User: The target is the acyl-coenzyme A thioesterase THEM4 from Bacteroidales.

Target sequence: MKKIINPWIDTQGFNCIACCPTNKQGLHLEFFEEGDDIFTRWKPDDNFQGWMDTLHGGIQALLIDETAGWVVCRKLQTTGVTSKMEIQYLKPVSTKLDHLTVRARIARTMRNLAFIDAEVYDSDGTVCTKASLLFFCASKEKAAKELGFTACEVEE

Starting minibinder sequence: GKITYEEVMKMIKEVDPEDPAEALEVFKALKQFLDQIEESGENIEENMDKFNYLIHQLVDKMIDKAGNFTDPRVDRFFEALEDYLDNN

Folding the sequences together gives this model.
């Protein structure tokens, strides 16, 4: 696996709740490429619970959405916005886990549309949540002009 | 004599995407619009954005018909559209 280099880390005004390392309220996610998959590993805690000891479903949606966005950046080398997301919560995710893992990949593309599949795994590798996403991707020219996107590379 | 963005959008709004004859007429209109962009060479970025938005609207029409975007009919519709645009 190879770590994804966040191309926005030095961009003025960058403060993503999911991946900006200096957002005091953020999750500070880092992402990795492994074959067709983009994934992140994250340690939940009680600050992110919905019901007691249970990770908020909305935080899971945030994790999934961000992971899928990095699939677009890395695999399609552009930016995109989520158009639709369908989430199936199969098993509660404890905020006491040592970590959880979110994996996502391209299921299909059609011009500027990207269909992405994702899963949330607990520490034992059990699939707790599944999602399907539809992204509306920007042209590379628009991504560069509006968001300063140059490339999404990985560390060697 | 050329097809306009507004004419294609109207066809998309009125189409039953599961009727093969109606879907084909929309595919033809989309292909004609795409060919016009390529032939003119003018305002390519702006006109491709319009084309991509038309694609998105047609896809949304099929998603609405199927009930959700994960329905296999949506994937098959995308395959048919992509095949048409690539081979015609």

Reply: Every structure and effect here comes from a computer prediction of the interface, with nothing measured in a lab.

User: The binder's loop residue Phe69 lies against target Lys84, Met85, Glu86, Phe115, Ser132, Leu133 and Leu134. What does F69V do?

Reply: It is predicted to be harmful, so the starting design remains the parent, the best design so far. The mutant cannot be placed reliably on the target. Valine may be too small to cover this patch of strands.

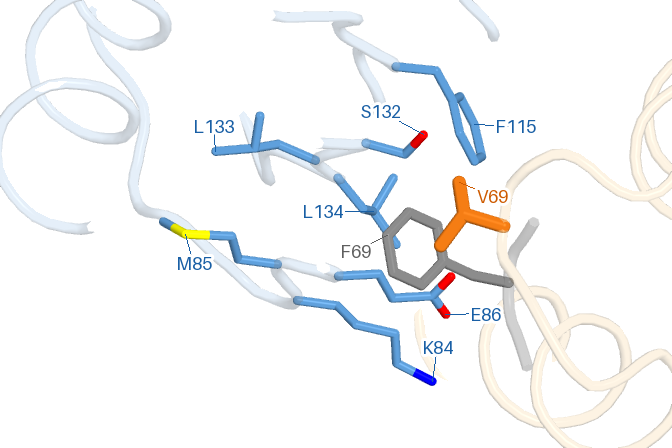
F69V, with the old side chain gray, the new one orange and target residues, including Lys84, Phe115 and Leu134, blue. These views use one predicted model apiece and draw its polar contacts as dashes; the description keeps to bonds found in a majority of the models.

User: N68S+F69I changes that same phenylalanine and its neighbour Asn68, which has no lasting target contact. How does it fare?

Reply: The modelled interaction gets much stronger, and this mutant becomes the parent. Ser68 and the backbone of Ile69 both hydrogen-bond to target Glu86, replacing a bond from binder Thr70. Ile69 sits against target Lys84, Glu86, Phe115, Ser132 and Leu133, while binder Asp64 gains a salt bridge to Lys84. The loop probably fits the strands better, though neither mutation can take the credit alone.

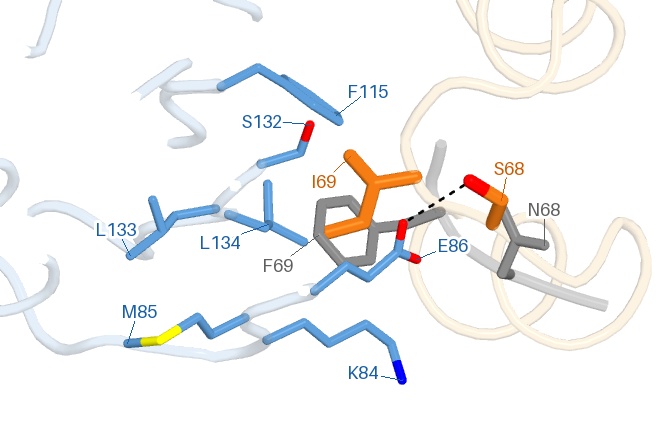
N68S+F69I, with target residues including Lys84, Glu86, Phe115 and Ser132.

User: In binder helix 3, Asp49 forms a salt bridge with target Lys142, and Ile63 rests on target Lys84. What about D49N+I63N?

Reply: This pair is predicted to be very harmful. No dependable binding arrangement emerges. Losing the charge, losing the hydrophobic contact, or both could be responsible.

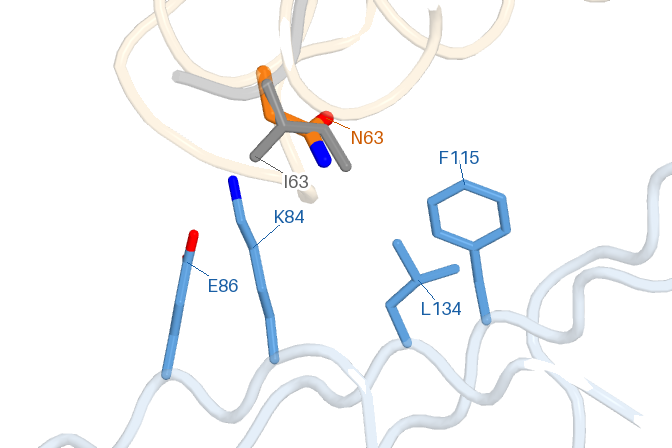
I63N, with target Lys84, Glu86, Phe115 and Leu134.

User: Does K13E matter? Lys13, in binder helix 1, has no regular contact with the target.

Reply: The modelled interaction stays about the same, and the parent is kept. Glu13 finds no steady partner either, which probably explains why the charge can be reversed.

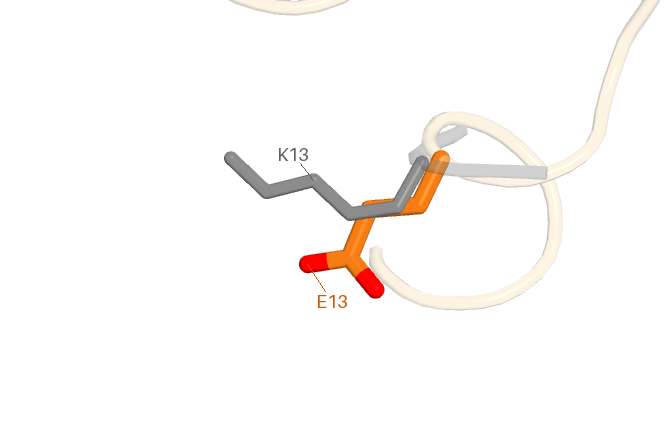
K13E, with no target residue near enough to be drawn.

User: Ser68 in the binder loop hydrogen-bonds to target Glu86. What happens with S68A?

Reply: The modelled interaction gets weaker. Alanine lacks the hydroxyl and only grazes Glu86. This single mutation suggests that the serine's hydrogen bond contributes in its own right, and Ser68 stays.

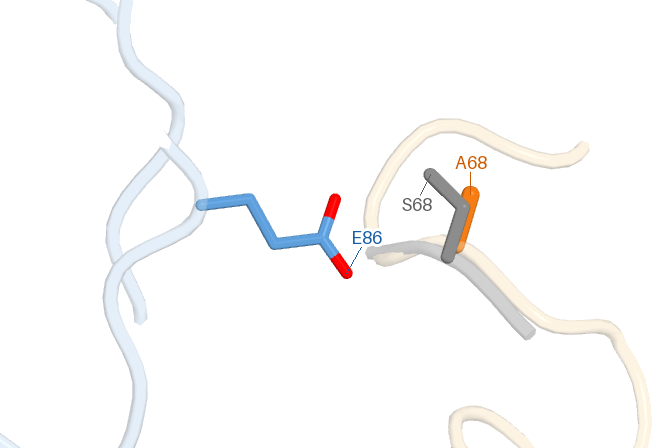
S68A beside target Glu86.

User: And I69K? Binder Ile69 covers the patch around target Phe115 and Leu133, with its backbone bonded to Glu86.

Reply: Lysine is predicted to be very harmful here. The binder's position on the target becomes uncertain. A likely cause is the cost of burying a charge in a partly hydrophobic site, next to the target's own positive Lys84.

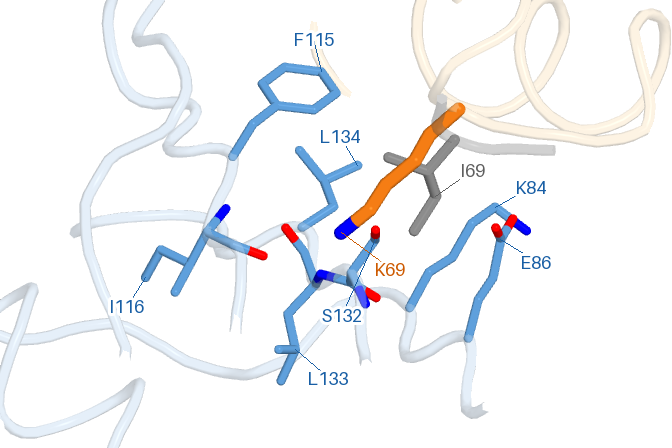
I69K laid onto the parent's pose, with target residues including Lys84, Glu86, Phe115 and Leu133.

User: What does I63W do to helix 3, where the isoleucine touches target Lys84?

Reply: It makes the modelled interaction much weaker. Trp63 reaches target Lys84, Glu86 and Leu134 and even hydrogen-bonds to Glu86, but binder Ile69 loses its hold on target Lys84 and Leu133. The bulky ring seems to gain its contacts by crowding the loop.

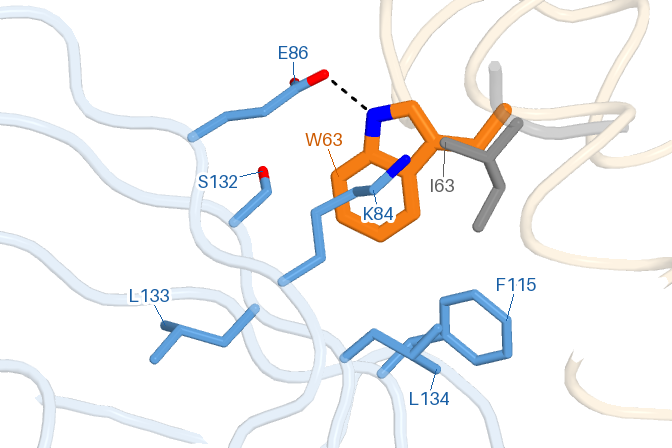
I63W, with target residues including Lys84, Glu86, Leu133 and Leu134.

User: How about I63M, at that same contact with target Lys84?

Reply: Methionine is predicted to be harmful, though less so than tryptophan. It keeps Lys84 and adds target Leu134, so the contacts do not explain the loss. Perhaps the stiffer, branched isoleucine fits the space better.

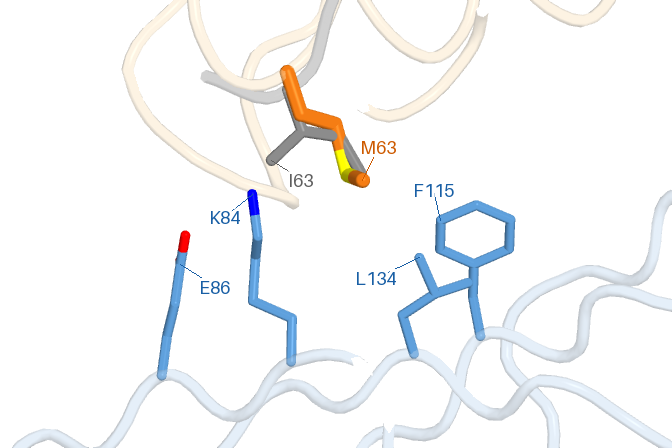
I63M, with target Lys84, Glu86, Phe115 and Leu134.

User: Asn52 in binder helix 3 hydrogen-bonds to Arg111 and touches Asn112, both in a target loop. What is the effect of N52F?

Reply: The modelled interaction weakens. Phe52 lies against target Asn112 and Phe136, but the bond to Arg111 disappears, as does binder Phe51's contact with that arginine. Binder Leu85 and Asp86 pick up Arg111 instead, apparently without making up the difference. A small polar side chain may suit this loop better.

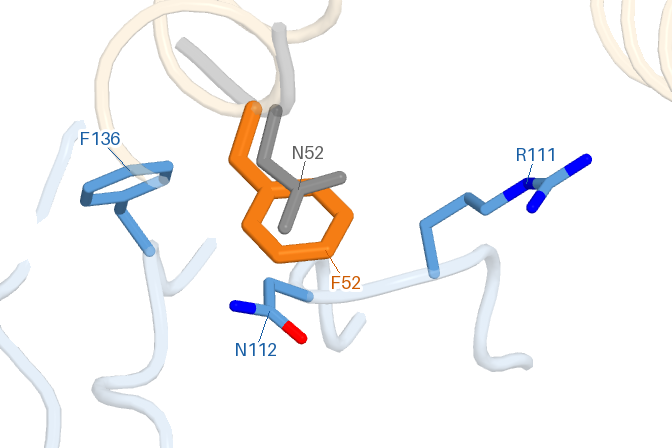
N52F, with target Arg111, Asn112 and Phe136.

User: Next door, binder Tyr53 leans on target Phe136. What about Y53V?

Reply: It is predicted to be harmless, with no gain to carry forward. Val53 hardly reaches Phe136, suggesting that the tyrosine's contact contributes little.

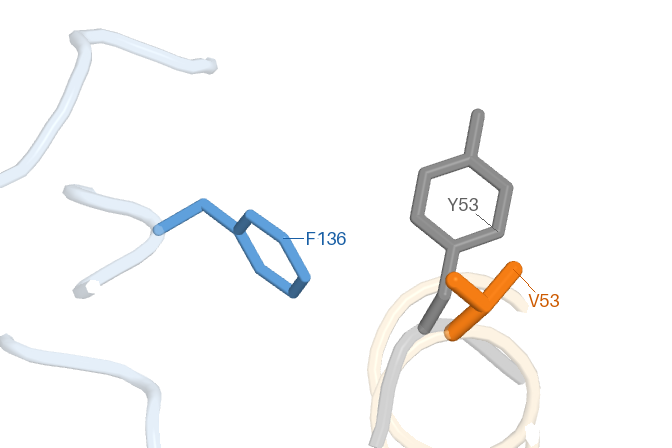
Y53V beside target Phe136.

User: His56 in binder helix 3 hydrogen-bonds to target Ser83 and sits against Leu113 and Phe136. How does H56K compare?

Reply: The modelled interaction is essentially unchanged, and the parent stays. Lys56 preserves all those contacts, plausibly because its carbon chain supplies the packing while its amino group supplies the hydrogen bond.

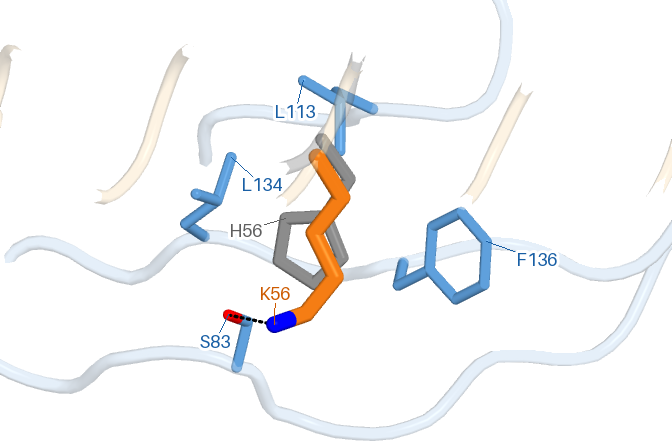
H56K, with target Ser83, Leu113, Leu134 and Phe136.

User: H56I+E82I changes that histidine along with Glu82 in helix 4, which forms a salt bridge with target Arg108 and touches Met110. What follows?

Reply: A much weaker modelled interaction. Ile56 keeps target Phe136 but loses Ser83 and Leu113, while Ile82 trades its old partners for target Arg111. Several nearby contacts shift too. Isoleucine's side chain can make neither the hydrogen bond nor the salt bridge, which may explain the result, but the two effects cannot be separated.

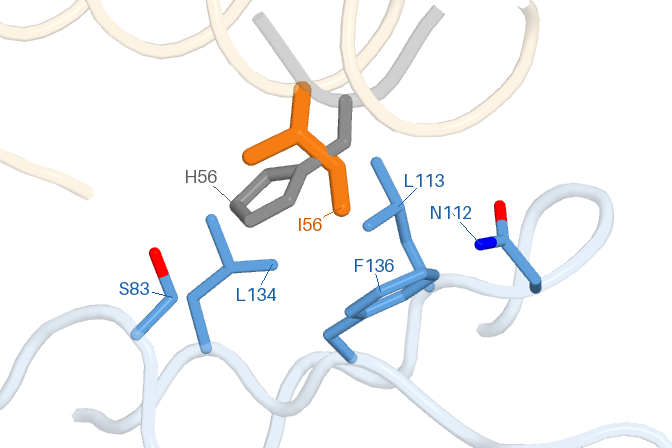
H56I, with target Ser83, Asn112, Leu113, Leu134 and Phe136.

User: Glu45 in binder helix 3 lies near another negative charge, target Glu141. What does E45N do?

Reply: The mutation is predicted to be harmless but no better, so Glu45 remains. Asn45 has no stable target contact, and the salt bridge from binder Asp49 to target Lys142 also goes. Either the repulsion is minor, or the two changes may cancel.

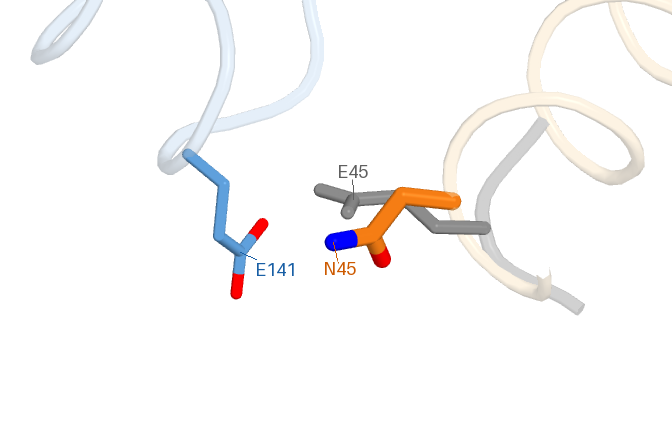
E45N near target Glu141.

User: Asp60, also in binder helix 3, rests against target Lys84 and forms a salt bridge with it. And D60L?

Reply: It is predicted to be helpful, and this mutant is the new parent. Leu60 settles on target Leu134. Lys84 loses its salt bridges to both binder Asp60 and Asp64, while binder Asp75 gains packing against target Arg108 and binder Glu82 pairs with target Arg111. Covering a hydrophobic strand residue is probably worth more here than the lost charge pairs.

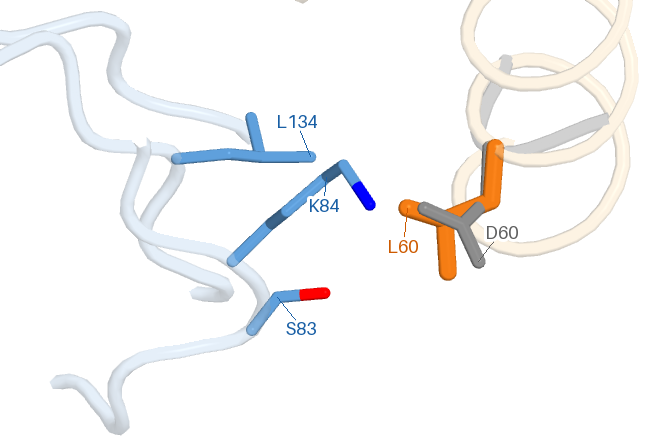
D60L, with target Ser83, Lys84 and Leu134.

User: With binder Tyr53 on target Phe136 and binder Leu60 on target Leu134, what happens in Y53E+L60Y?

Reply: Together they weaken the modelled interaction. Glu53 only brushes Phe136, and Tyr60 lies on target Lys84 instead of Leu134. Since position 53 tolerates valine, losing Leu134 is a plausible cause, although the new charge at 53 could also matter.

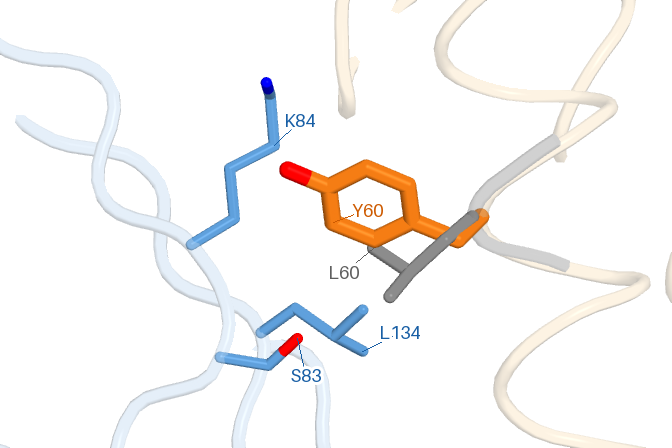
L60Y, with target Ser83, Lys84 and Leu134.

User: What if that leucine on target Leu134 changes alone, as L60M?

Reply: The modelled interaction holds roughly steady, and Leu60 is kept. Met60 touches both Leu134 and Lys84 on the target, consistent with a preference for a nonpolar chain that reaches Leu134.

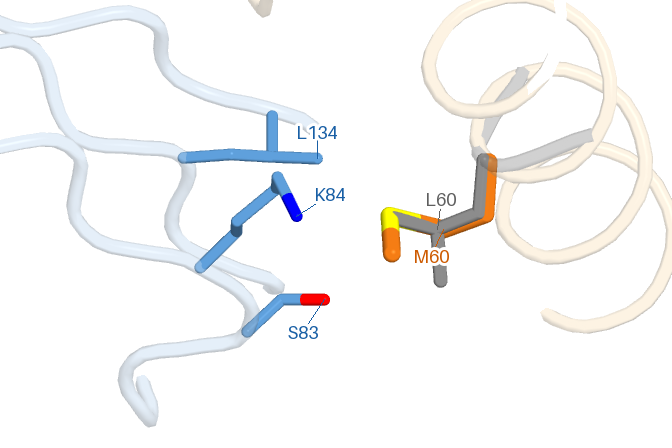
L60M, with target Ser83, Lys84 and Leu134.

User: Phe78 in binder helix 4 contacts target Met110. How does F78V turn out?

Reply: The modelled interaction gets stronger, making this mutant the parent. Though smaller, Val78 touches target Arg108, Met110 and Phe115. Binder Ile55 now reaches Met110, and binder Asn52 hydrogen-bonds to target Arg111 and Asn112, while the Asp75 and Glu82 contacts gained with D60L are lost. Removing the ring may let both helices settle more closely around the target loop.

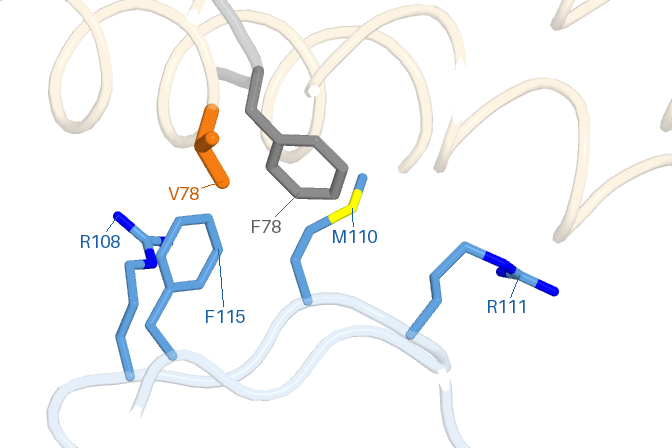
F78V, with target Arg108, Met110, Arg111 and Phe115.

User: Asp75 in binder helix 4 holds target Arg108 through a salt bridge and a backbone hydrogen bond. What about D75E?

Reply: It is predicted to be harmless, and the parent is retained. Glu75 keeps the salt bridge and lies against Arg108, without the backbone bond. With the charge preserved, the extra length seems to matter little.

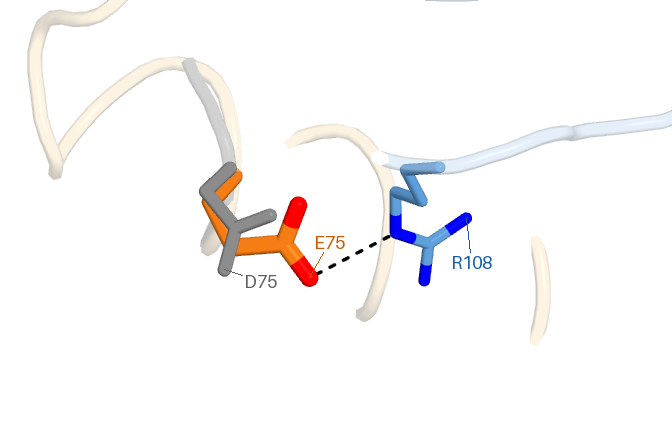
D75E beside target Arg108.

User: Which design comes out best overall?

Reply: The one carrying D60L+N68S+F69I+F78V, whose modelled interaction is much stronger than the starting design's and whose interface is confidently predicted.

Its sequence is: GKITYEEVMKMIKEVDPEDPAEALEVFKALKQFLDQIEESGENIEENMDKFNYLIHQLVLKMIDKAGSITDPRVDRFVEALEDYLDNN

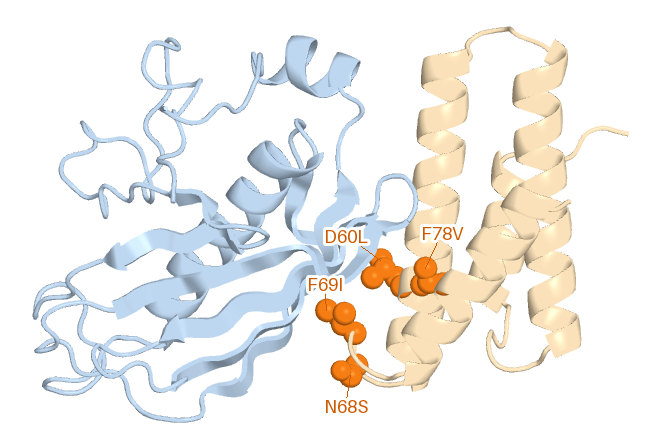
The whole final complex, with the target pale blue, the binder pale orange and the side chains that differ from the start as orange spheres.

User: What does this target want from a binder?

Reply: The predictions favor medium-sized hydrophobic side chains against the target's strands, bordered by hydrogen bonds. In the binder loop, that means Ile69 on the patch around target Phe115, together with Ser68 bonding to target Glu86. In the helices, they favor Ile63 against target Lys84, leucine or methionine at 60 over target Leu134, and a compact valine at 78 beside target Met110.

Around that core, the favored design keeps polar partners: Asn52 for the target's Arg111 and Asn112, histidine at 56 for target Ser83, and acidic residues at 75 and 82 for target Arg108. Lysine serves about equally well at 56, as does glutamate at 75, and binder positions 13, 45 and 53 tolerate the single mutations tried.

The predictions argue against valine or lysine at binder position 69, tryptophan or methionine at 63, phenylalanine at 52, and removing the hydroxyl at 68. The pairs D49N+I63N, H56I+E82I and Y53E+L60Y are also disfavored. A side chain that touches more of this target does not necessarily strengthen the modelled interaction, especially if it displaces a well-seated neighbour.